# Recognition of a lasso peptide B2 protein by a helical minibinder

The starting design was a 64-residue, three-helix minibinder set against the lasso peptide biosynthesis B2 protein from Lentisphaerota.

Target sequence: MNKLLKIPGKIKRADKVFLAETLLWLFTSRLMIWFLPFKAIKPFLGEHMKNSALTDRKTLSQLRKTRNYVLKIGKFVPWKCTCYVDAITAKQLLKRRKIQTTLYFGVGKDDKKKLIAHAWLQCGDIIVTGGDCRHNYKEVSYYT

Starting binder: SKFEELFEKMSEEELEDYIDNMMDDINRVMGFDPEDPEKRIEYSEEYEEEFKLAREYRDRKRKQ

Here is the predicted structure of the unmutated complex.
Amino acid sequence: MNKLLKIPGKIKRADKVFLAETLLWLFTSRLMIWFLPFKAIKPFLGEHMKNSALTDRKTLSQLRKTRNYVLKIGKFVPWKCTCYVDAITAKQLLKRRKIQTTLYFGVGKDDKKKLIAHAWLQCGDIIVTGGDCRHNYKEVSYYT
Amino acid sequence: SKFEELFEKMSEEELEDYIDNMMDDINRVMGFDPEDPEKRIEYSEEYEEEFKLAREYRDRKRKQ
Repeated sequence: MNKLLKIPGKIKRADKVFLAETLLWLFTSRLMIWFLPFKAIKPFLGEHMKNSALTDRKTLSQLRKTRNYVLKIGKFVPWKCTCYVDAITAKQLLKRRKIQTTLYFGVGKDDKKKLIAHAWLQCGDIIVTGGDCRHNYKEVSYYT
Repeated sequence: SKFEELFEKMSEEELEDYIDNMMDDINRVMGFDPEDPEKRIEYSEEYEEEFKLAREYRDRKRKQ
């Protein structure tokens, strides 16, 4: 709890709600990925289309806030918050704020020729989560 | 290609299910411990083409 409170100047009533939503979706996303087939997850991801988002200053601020909460809170919860968990969580948080995003899936192979995969979230050209490794993967699917 | 022949004969609904099934492999890889050898899946060099064509054919069927 003390590390979560390292954002002291941002703990307002709206920030407490956002924190609770972040925790809820990090947990729900982990459960969905663990128990559900993709067909059941797909309604939370959206449709197979890319968007072109006009990004203003207010939207940029919300994207940064979402990224920061997902990544920081994800370090402190007792369950594993992978790139997929992070992307779903960020998408749901931004969806509630009427910000359309695209979740991308990429594939690659490791040194033993086994399938590896990555998920990342964008709003237009702006990376929200999962940007660090995305260039190592070939994009195969996307959901808006 | 072999994918084009297969997908040409499939309905939109069948193509959607096909894509969802391919996505299950991706889900499992991202959802499970990468160190667990029983959960590891062989990489297919054809994944990119298979995904691309399946989506193109499904999109064609949606316009009809």

The binder's second helix lay across target Phe38, Tyr84 and Phe105, with acidic residues near its start facing target Lys39 and Lys42. The following loop ran along the target strand bearing Leu115, and the third helix reached target Val140 and His48.

All structures and binding effects described here were computed, not measured. Each variant carried swaps in the binder and was compared with the reference, the best design up to that point.

## The second helix and its neighbours

In Met23→Arg/Glu48→Lys/Arg58→Lys, the methionine had rested against target Phe38, Phe105 and Ser141, the glutamate had paired with target Lys138, and the arginine had hydrogen-bonded to target His48. Predicted binding suffered greatly, and no reliable pose emerged. A charge among aromatic rings, or repulsion from Lys138, may have been responsible.

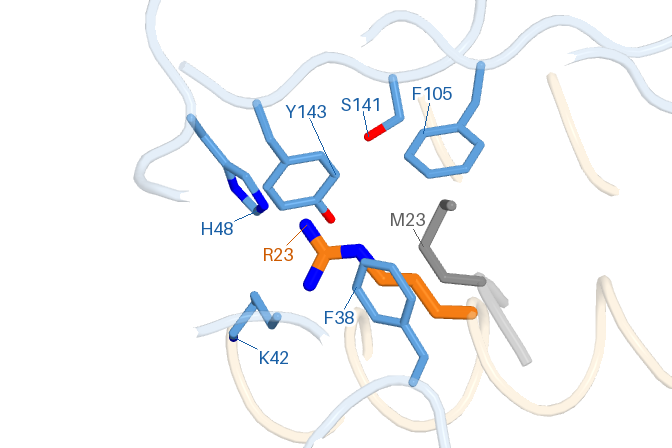
Met23→Arg overlaid on the reference pose near target Phe38 and Phe105, with the old side chain gray, the new one orange and target residues blue. These views use one predicted model apiece and draw its polar contacts as dashes; a bond that most other predictions lack is treated as absent in the text.

Asn27→Thr/Tyr47→Phe replaced a hydrogen-bond partner of target Tyr84 and a ring lying on target Leu115. The predicted effect was weaker binding. Thr27 touched target Phe38, Tyr84 and Phe105 without the hydrogen bond, while Phe47 stayed on Leu115. These contacts did not reveal which swap was costly.

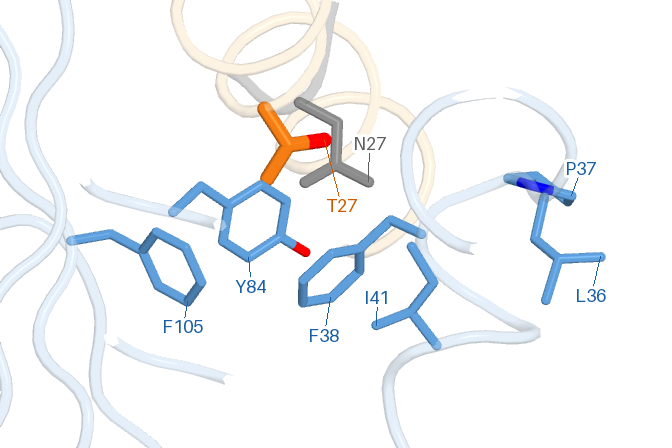
Asn27→Thr beside target Phe38, Tyr84 and Phe105.

Met23→Val/Asp24→Glu/Glu42→Lys altered the methionine on the aromatic patch, an aspartate bonded to the backbone of target Phe38, and a glutamate paired with target Lys114. Affinity was estimated to be lower than the reference's. Glu24 kept its bond, but Val23 fell short of target Ser141 and binder Lys42 only grazed the target. The shorter reach and lost salt bridge may both have mattered.

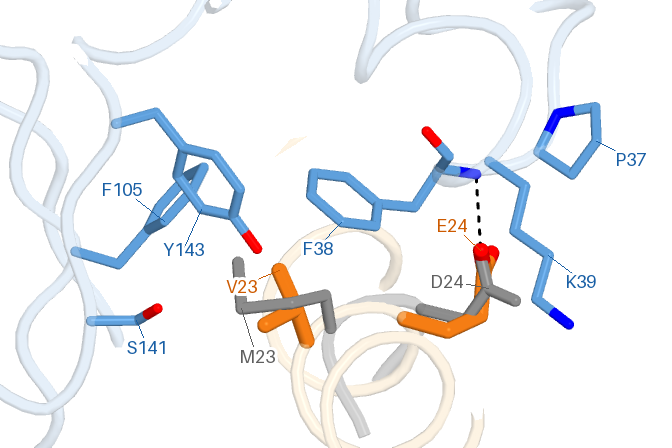
Met23→Val/Asp24→Glu near target Pro37, Phe38 and Phe105.

Met23→Val/Ile26→Lys changed the same methionine along with an isoleucine that covered target Val107. This variant was expected to bind far less avidly than the reference. It could not be placed with confidence, perhaps because lysine brought a charge onto a nonpolar surface.

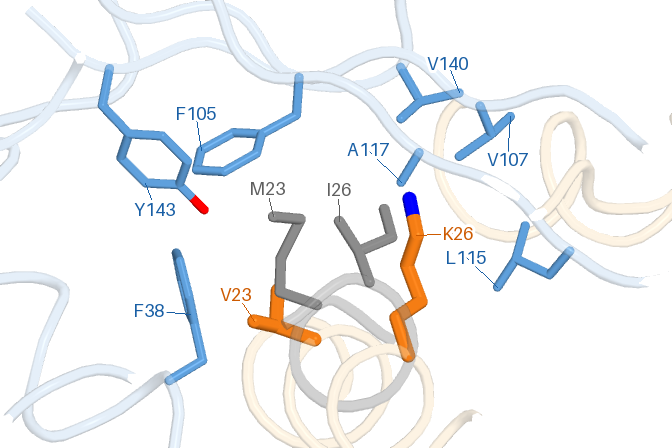
Met23→Val/Ile26→Lys overlaid on the reference pose near target Phe38, Phe105 and Val107.

Asp20→Pro/Glu42→Ile/Arg55→His replaced the salt-bridge partners of target Lys42 and Lys114, and an arginine against target His48. With these swaps introduced, binding was predicted to weaken sharply. No dependable pose was found. Proline lacks the amide hydrogen that a helix needs and may have distorted the second helix.

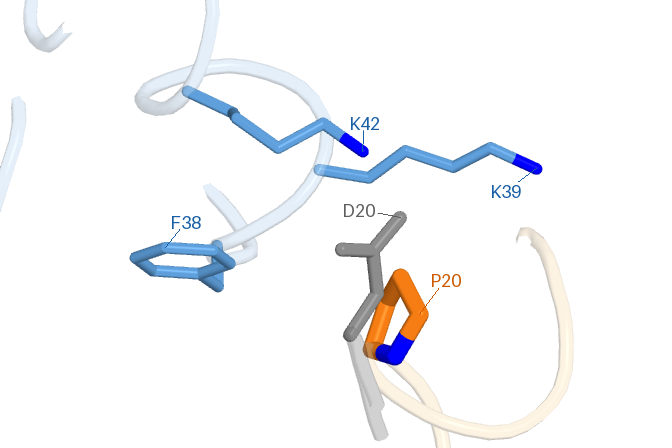
Asp20→Pro overlaid on the reference pose near target Phe38, Lys39 and Lys42.

## The loop and the helices on either side

In Glu16→Leu/Arg40→Met, the original residues had formed salt bridges with target Lys42 and Asp110, respectively. Relative to the reference, computed affinity was lowered. Leu16 met target His48 and Met40 stayed against target Lys114, but these contacts apparently could not replace the charge pairs.

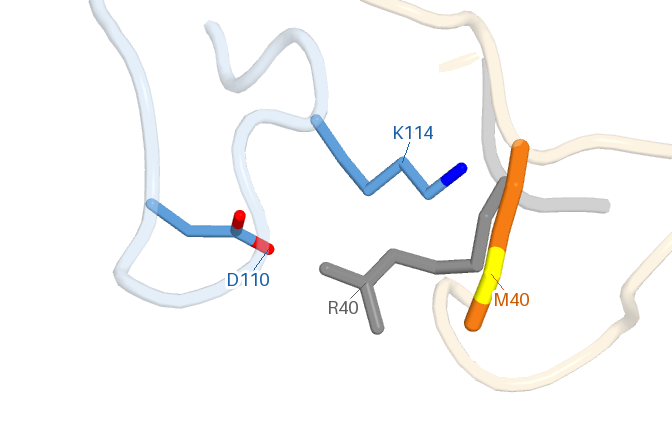
Arg40→Met beside target Asp110 and Lys114.

Met30→Ala/Phe51→Met/Arg55→Met changed a methionine lodged among target Tyr84, Phe105 and Ala117 to Ala119, together with the residues on target Val140 and His48. Modelled binding suffered severely. The binder shifted, leaving Ala30 and Met51 scarcely in contact and Met55 on Val140. Disturbing both helices at once may have unseated it, though no single swap could be blamed.

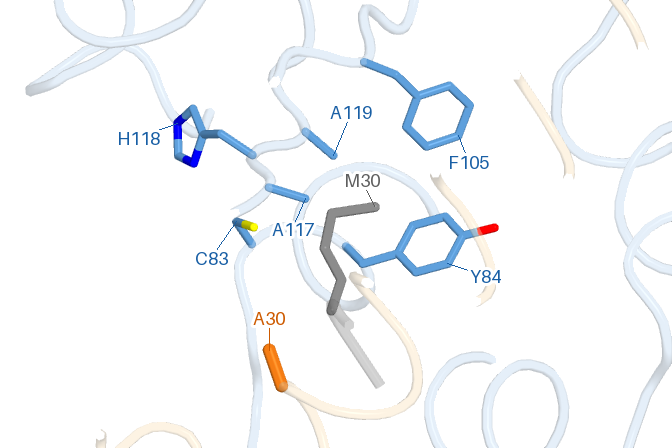
Met30→Ala with target Tyr84, Phe105, Ala117 and His118.

Met23→Ser/Tyr43→Leu/Glu45→Gln replaced the methionine on the aromatic patch, a tyrosine spanning target Val107, Gly108, Lys109 and Leu115, and the acid paired with Lys109. The expected effect was much weaker binding. The pose became uncertain, plausibly because helix and loop both gave up packing surface.

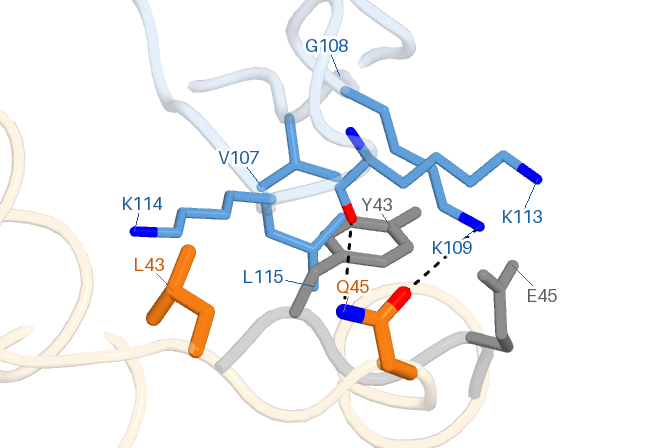
Tyr43→Leu/Glu45→Gln overlaid on the reference pose near target Val107, Lys109 and Leu115.

In Asn27→Thr/Ile41→Pro/Lys52→Arg, the asparagine had bonded to target Tyr84, the isoleucine had shared a backbone hydrogen bond with target Leu115, and the lysine had no lasting partner. Affinity was estimated to be close to that of the reference, which was retained. Thr27 lay against target Phe38 and Tyr84, and Arg52 remained free. Pro41 preserved the backbone bond, presumably through its carbonyl oxygen.

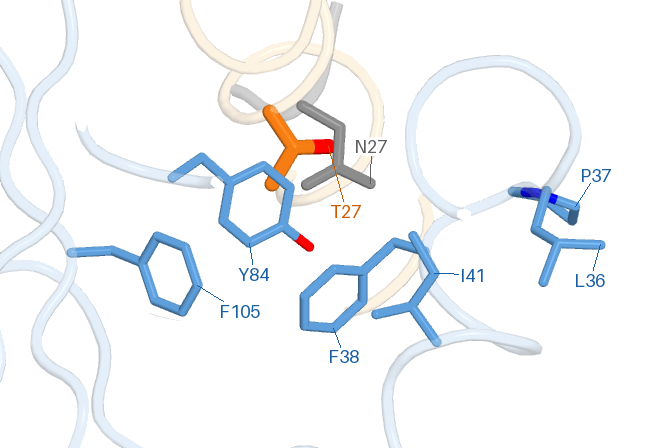
Asn27→Thr near target Pro37, Phe38 and Tyr84.

Asp20→Glu/Met30→Phe/Tyr47→Ile altered the acid against target Phe38, Lys39 and Lys42, the methionine beside target Tyr84, and the ring on target Leu115. The variant was predicted to bind less avidly than the reference. Glu20 kept the salt bridge but left Phe38, Phe30 traded target Ala119 for Cys83, and Ile47 still touched Leu115. Poorer fit was a possible cause, but its source was unclear.

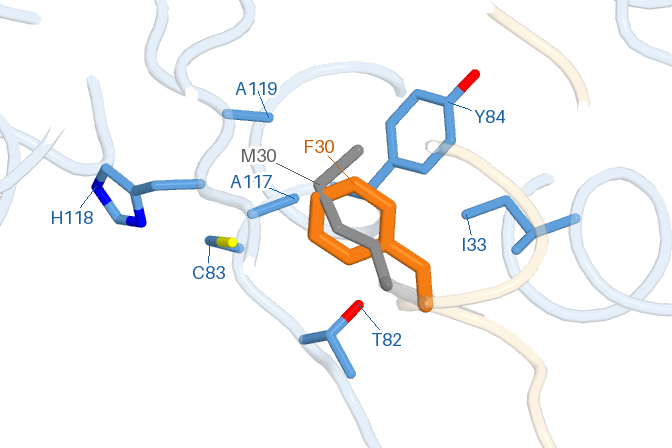
Met30→Phe among target Cys83, Tyr84, Ala117 and His118.

Asp20→Glu/Gly31→Pro changed that same acid and a glycine whose backbone bonded to target Arg30. With this pair introduced, binding was expected to weaken greatly. No trustworthy pose resulted; proline's rigid ring may have been incompatible with the end of the helix.

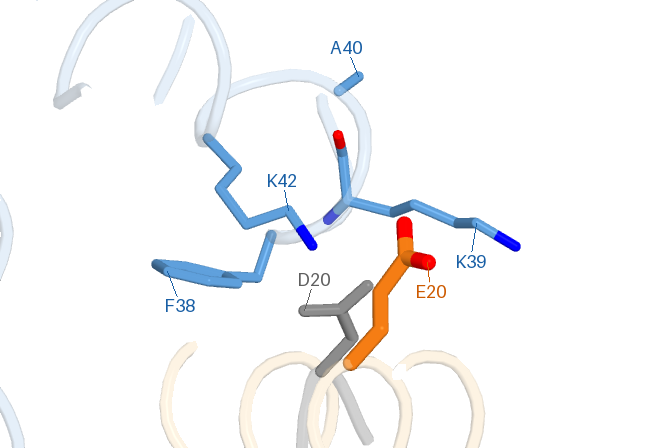
Asp20→Glu overlaid on the reference pose near target Phe38, Lys39 and Lys42.

Val29→Met/Tyr43→Ile replaced a valine on target Leu115 and Ile116 and the broadly packed loop tyrosine, whose backbone bonded to target Lys113. Predicted affinity was lowered. Met29 additionally reached target Ala117, but Ile43 lost target Val107, Gly108 and the backbone bond. A branched side chain probably covered this surface less well than a ring.

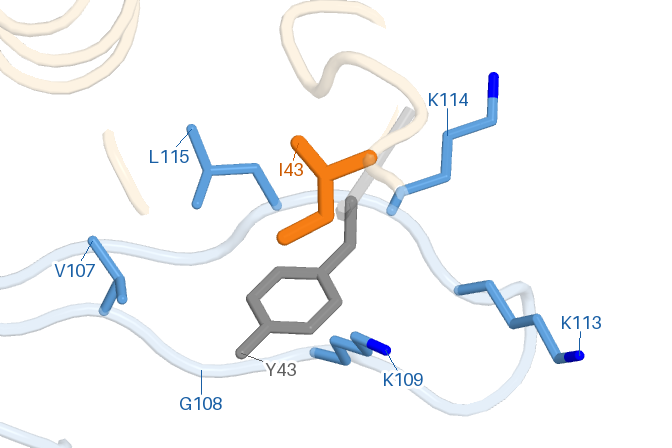
Tyr43→Ile near target Val107, Lys109, Lys113 and Leu115.

## The aromatic patch and the third helix

In Asn27→Thr/Asp33→Glu/Arg55→Phe, the asparagine had bonded to target Tyr84, the aspartate had no steady partner, and the arginine had leaned on target His48. Predicted binding improved greatly, and this variant became the reference. Thr27 fitted against target Phe38, Tyr84 and Phe105, Glu33 remained free, and Phe55 covered target His48 and Ser141. Because earlier Thr27 variants had brought no gain, the new ring was the likeliest contributor, although it was not tested alone.

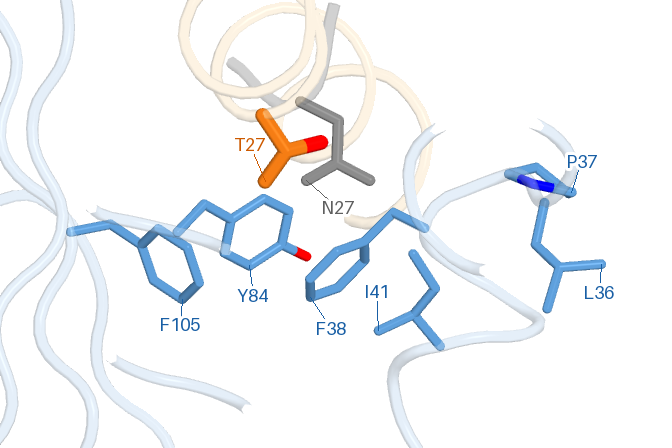
Asn27→Thr with target Phe38, Tyr84 and Phe105.

Met23→Tyr/Glu48→Asp changed the methionine on target Phe38, Phe105 and Ser141 and the acid paired with target Lys138. The computed effect was weaker binding than the new reference's. Asp48 kept its salt bridge, and Tyr23 added hydrogen bonds to target His48 and Ser141. However, binder Asp24 and Thr27 lost their packing against Phe38, and Glu16 its salt bridge, suggesting that the bulky ring displaced the helix.

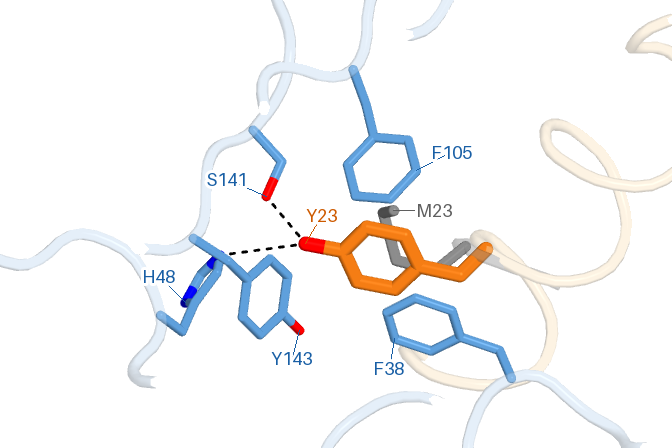
Met23→Tyr among target Phe38, His48, Ser141 and Tyr143.

Phe51→Leu/Phe55→Tyr replaced the rings that together covered target Val140, Ser141 and His48. Affinity was estimated to be far below the reference's. Tyr55 kept its packing and hydrogen-bonded to Ser141, while Leu51 retained only Val140. Reduced coverage, or the cost of stripping water from the hydroxyl, may have outweighed the new bond.

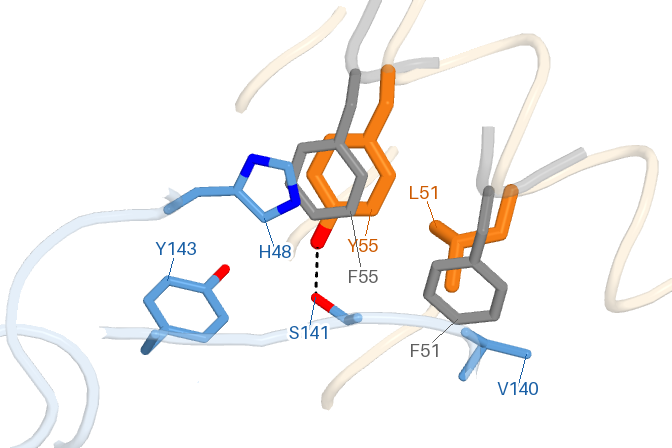
Phe51→Leu/Phe55→Tyr near target His48, Val140 and Ser141.

Glu45→Arg/Glu48→Ala/Phe55→Leu altered the acids paired with target Lys109 and Lys138 and the ring on target His48 and Ser141. This variant was expected to bind much less avidly than the reference. Both salt bridges disappeared, and Leu55 touched target Met49 instead of the ring's partners. Losses in charge pairing and packing probably combined.

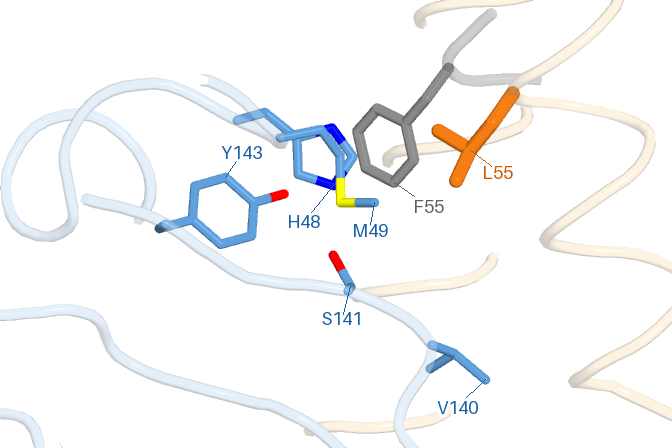
Phe55→Leu near target His48, Met49 and Ser141.

## Backbone contacts and helix packing

In Met30→Ala/Ile41→Pro, the methionine had touched target Cys83, Tyr84, Phe105 and Ala117 to Ala119, and the isoleucine had lain along target Leu115. With these swaps introduced, binding was predicted to improve, and both were carried into the reference. Ala30 still touched target Ala117 and His118 and kept a backbone bond to target Thr82, to which binder Gly31 now also bonded. Pro41 held its bond to Leu115.

Alanine may have let the helix end settle closer, while proline may have stiffened the loop. The earlier Ala30 variant had also lacked rings at positions 51 and 55, so context probably mattered.

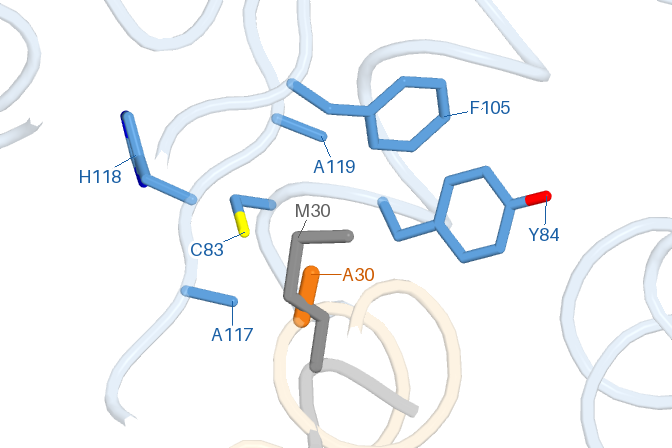
Met30→Ala near target Cys83, Tyr84, Ala117 and His118.

Asp24→Gln/Phe55→Leu replaced the acid bonded to the backbone of target Phe38 and the ring on target His48 and Ser141. Relative to the reference, computed affinity was greatly lowered. The binder moved and lost salt bridges from Glu16 and Asp17. Gln24 touched Phe38 without the hydrogen bond, and Leu55 merely brushed target Val140. Either original residue may have helped to hold the pose.

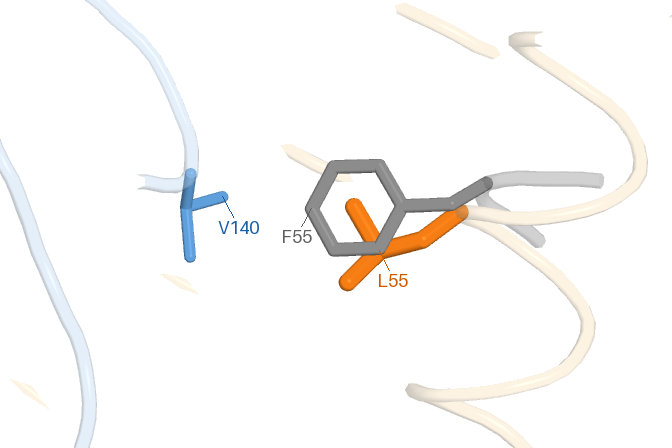
Phe55→Leu near target Val140, with the reference binder overlaid on the variant's pose.

Leu6→Lys/Phe55→Arg changed a first-helix residue with no steady target contact and the same ring on target His48 and Ser141. Predicted binding suffered. Lys6 found no partner, while Arg55 kept His48 and bonded to the backbone of target Val140 but left Ser141. This supported a preference for phenylalanine, though an effect of Lys6 on the fold could not be excluded.

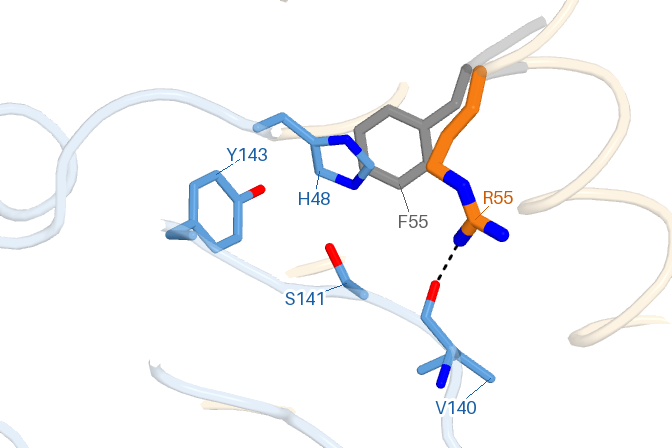
Phe55→Arg near target His48, Val140 and Ser141.

## The interface as a whole

The best design carried Asn27→Thr/Met30→Ala/Asp33→Glu/Ile41→Pro/Arg55→Phe. Its interface was modelled with confidence, and its predicted binding was far better than that of the starting design.

Final binder: SKFEELFEKMSEEELEDYIDNMMDDITRVAGFEPEDPEKRPEYSEEYEEEFKLAFEYRDRKRKQ

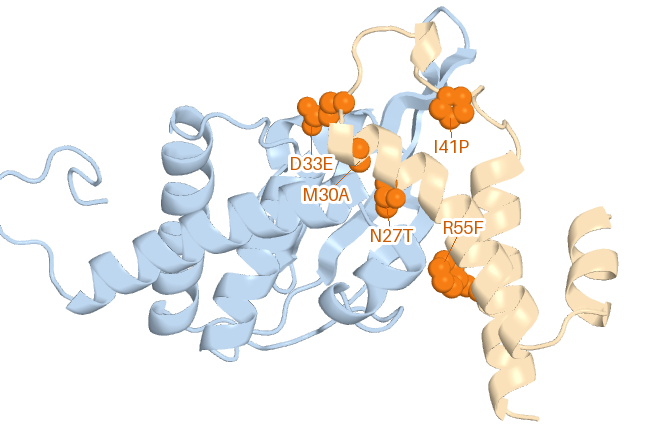
The final complex, with the target pale blue, the binder pale orange and side chains that differ from the start as orange spheres.

The predictions favored a second helix with modestly sized, uncharged side chains on target Phe38, Tyr84, Phe105 and Val107: methionine at binder position 23, isoleucine at 26 and, in the best combination, threonine at 27. Alanine served at 30 when accompanied by proline at 41 in the improved design. They also favored a loop bonded to the backbone of target Leu115, tyrosines at 43 and 47, and phenylalanines at 51 and 55 over target Val140, Ser141 and His48. Around this core, binder acids at 16, 17, 20, 42, 45 and 48 faced target lysines, Arg40 met target Asp110, and Asp24 held the backbone of target Phe38.

The predictions disfavored variants that put charge on the nonpolar patch, placed proline in the second helix, removed peripheral salt bridges or exchanged interface rings for aliphatic side chains. Since swaps always came in groups, these preferences remained inferences, but added hydrogen bonds repeatedly failed to make up for lost packing.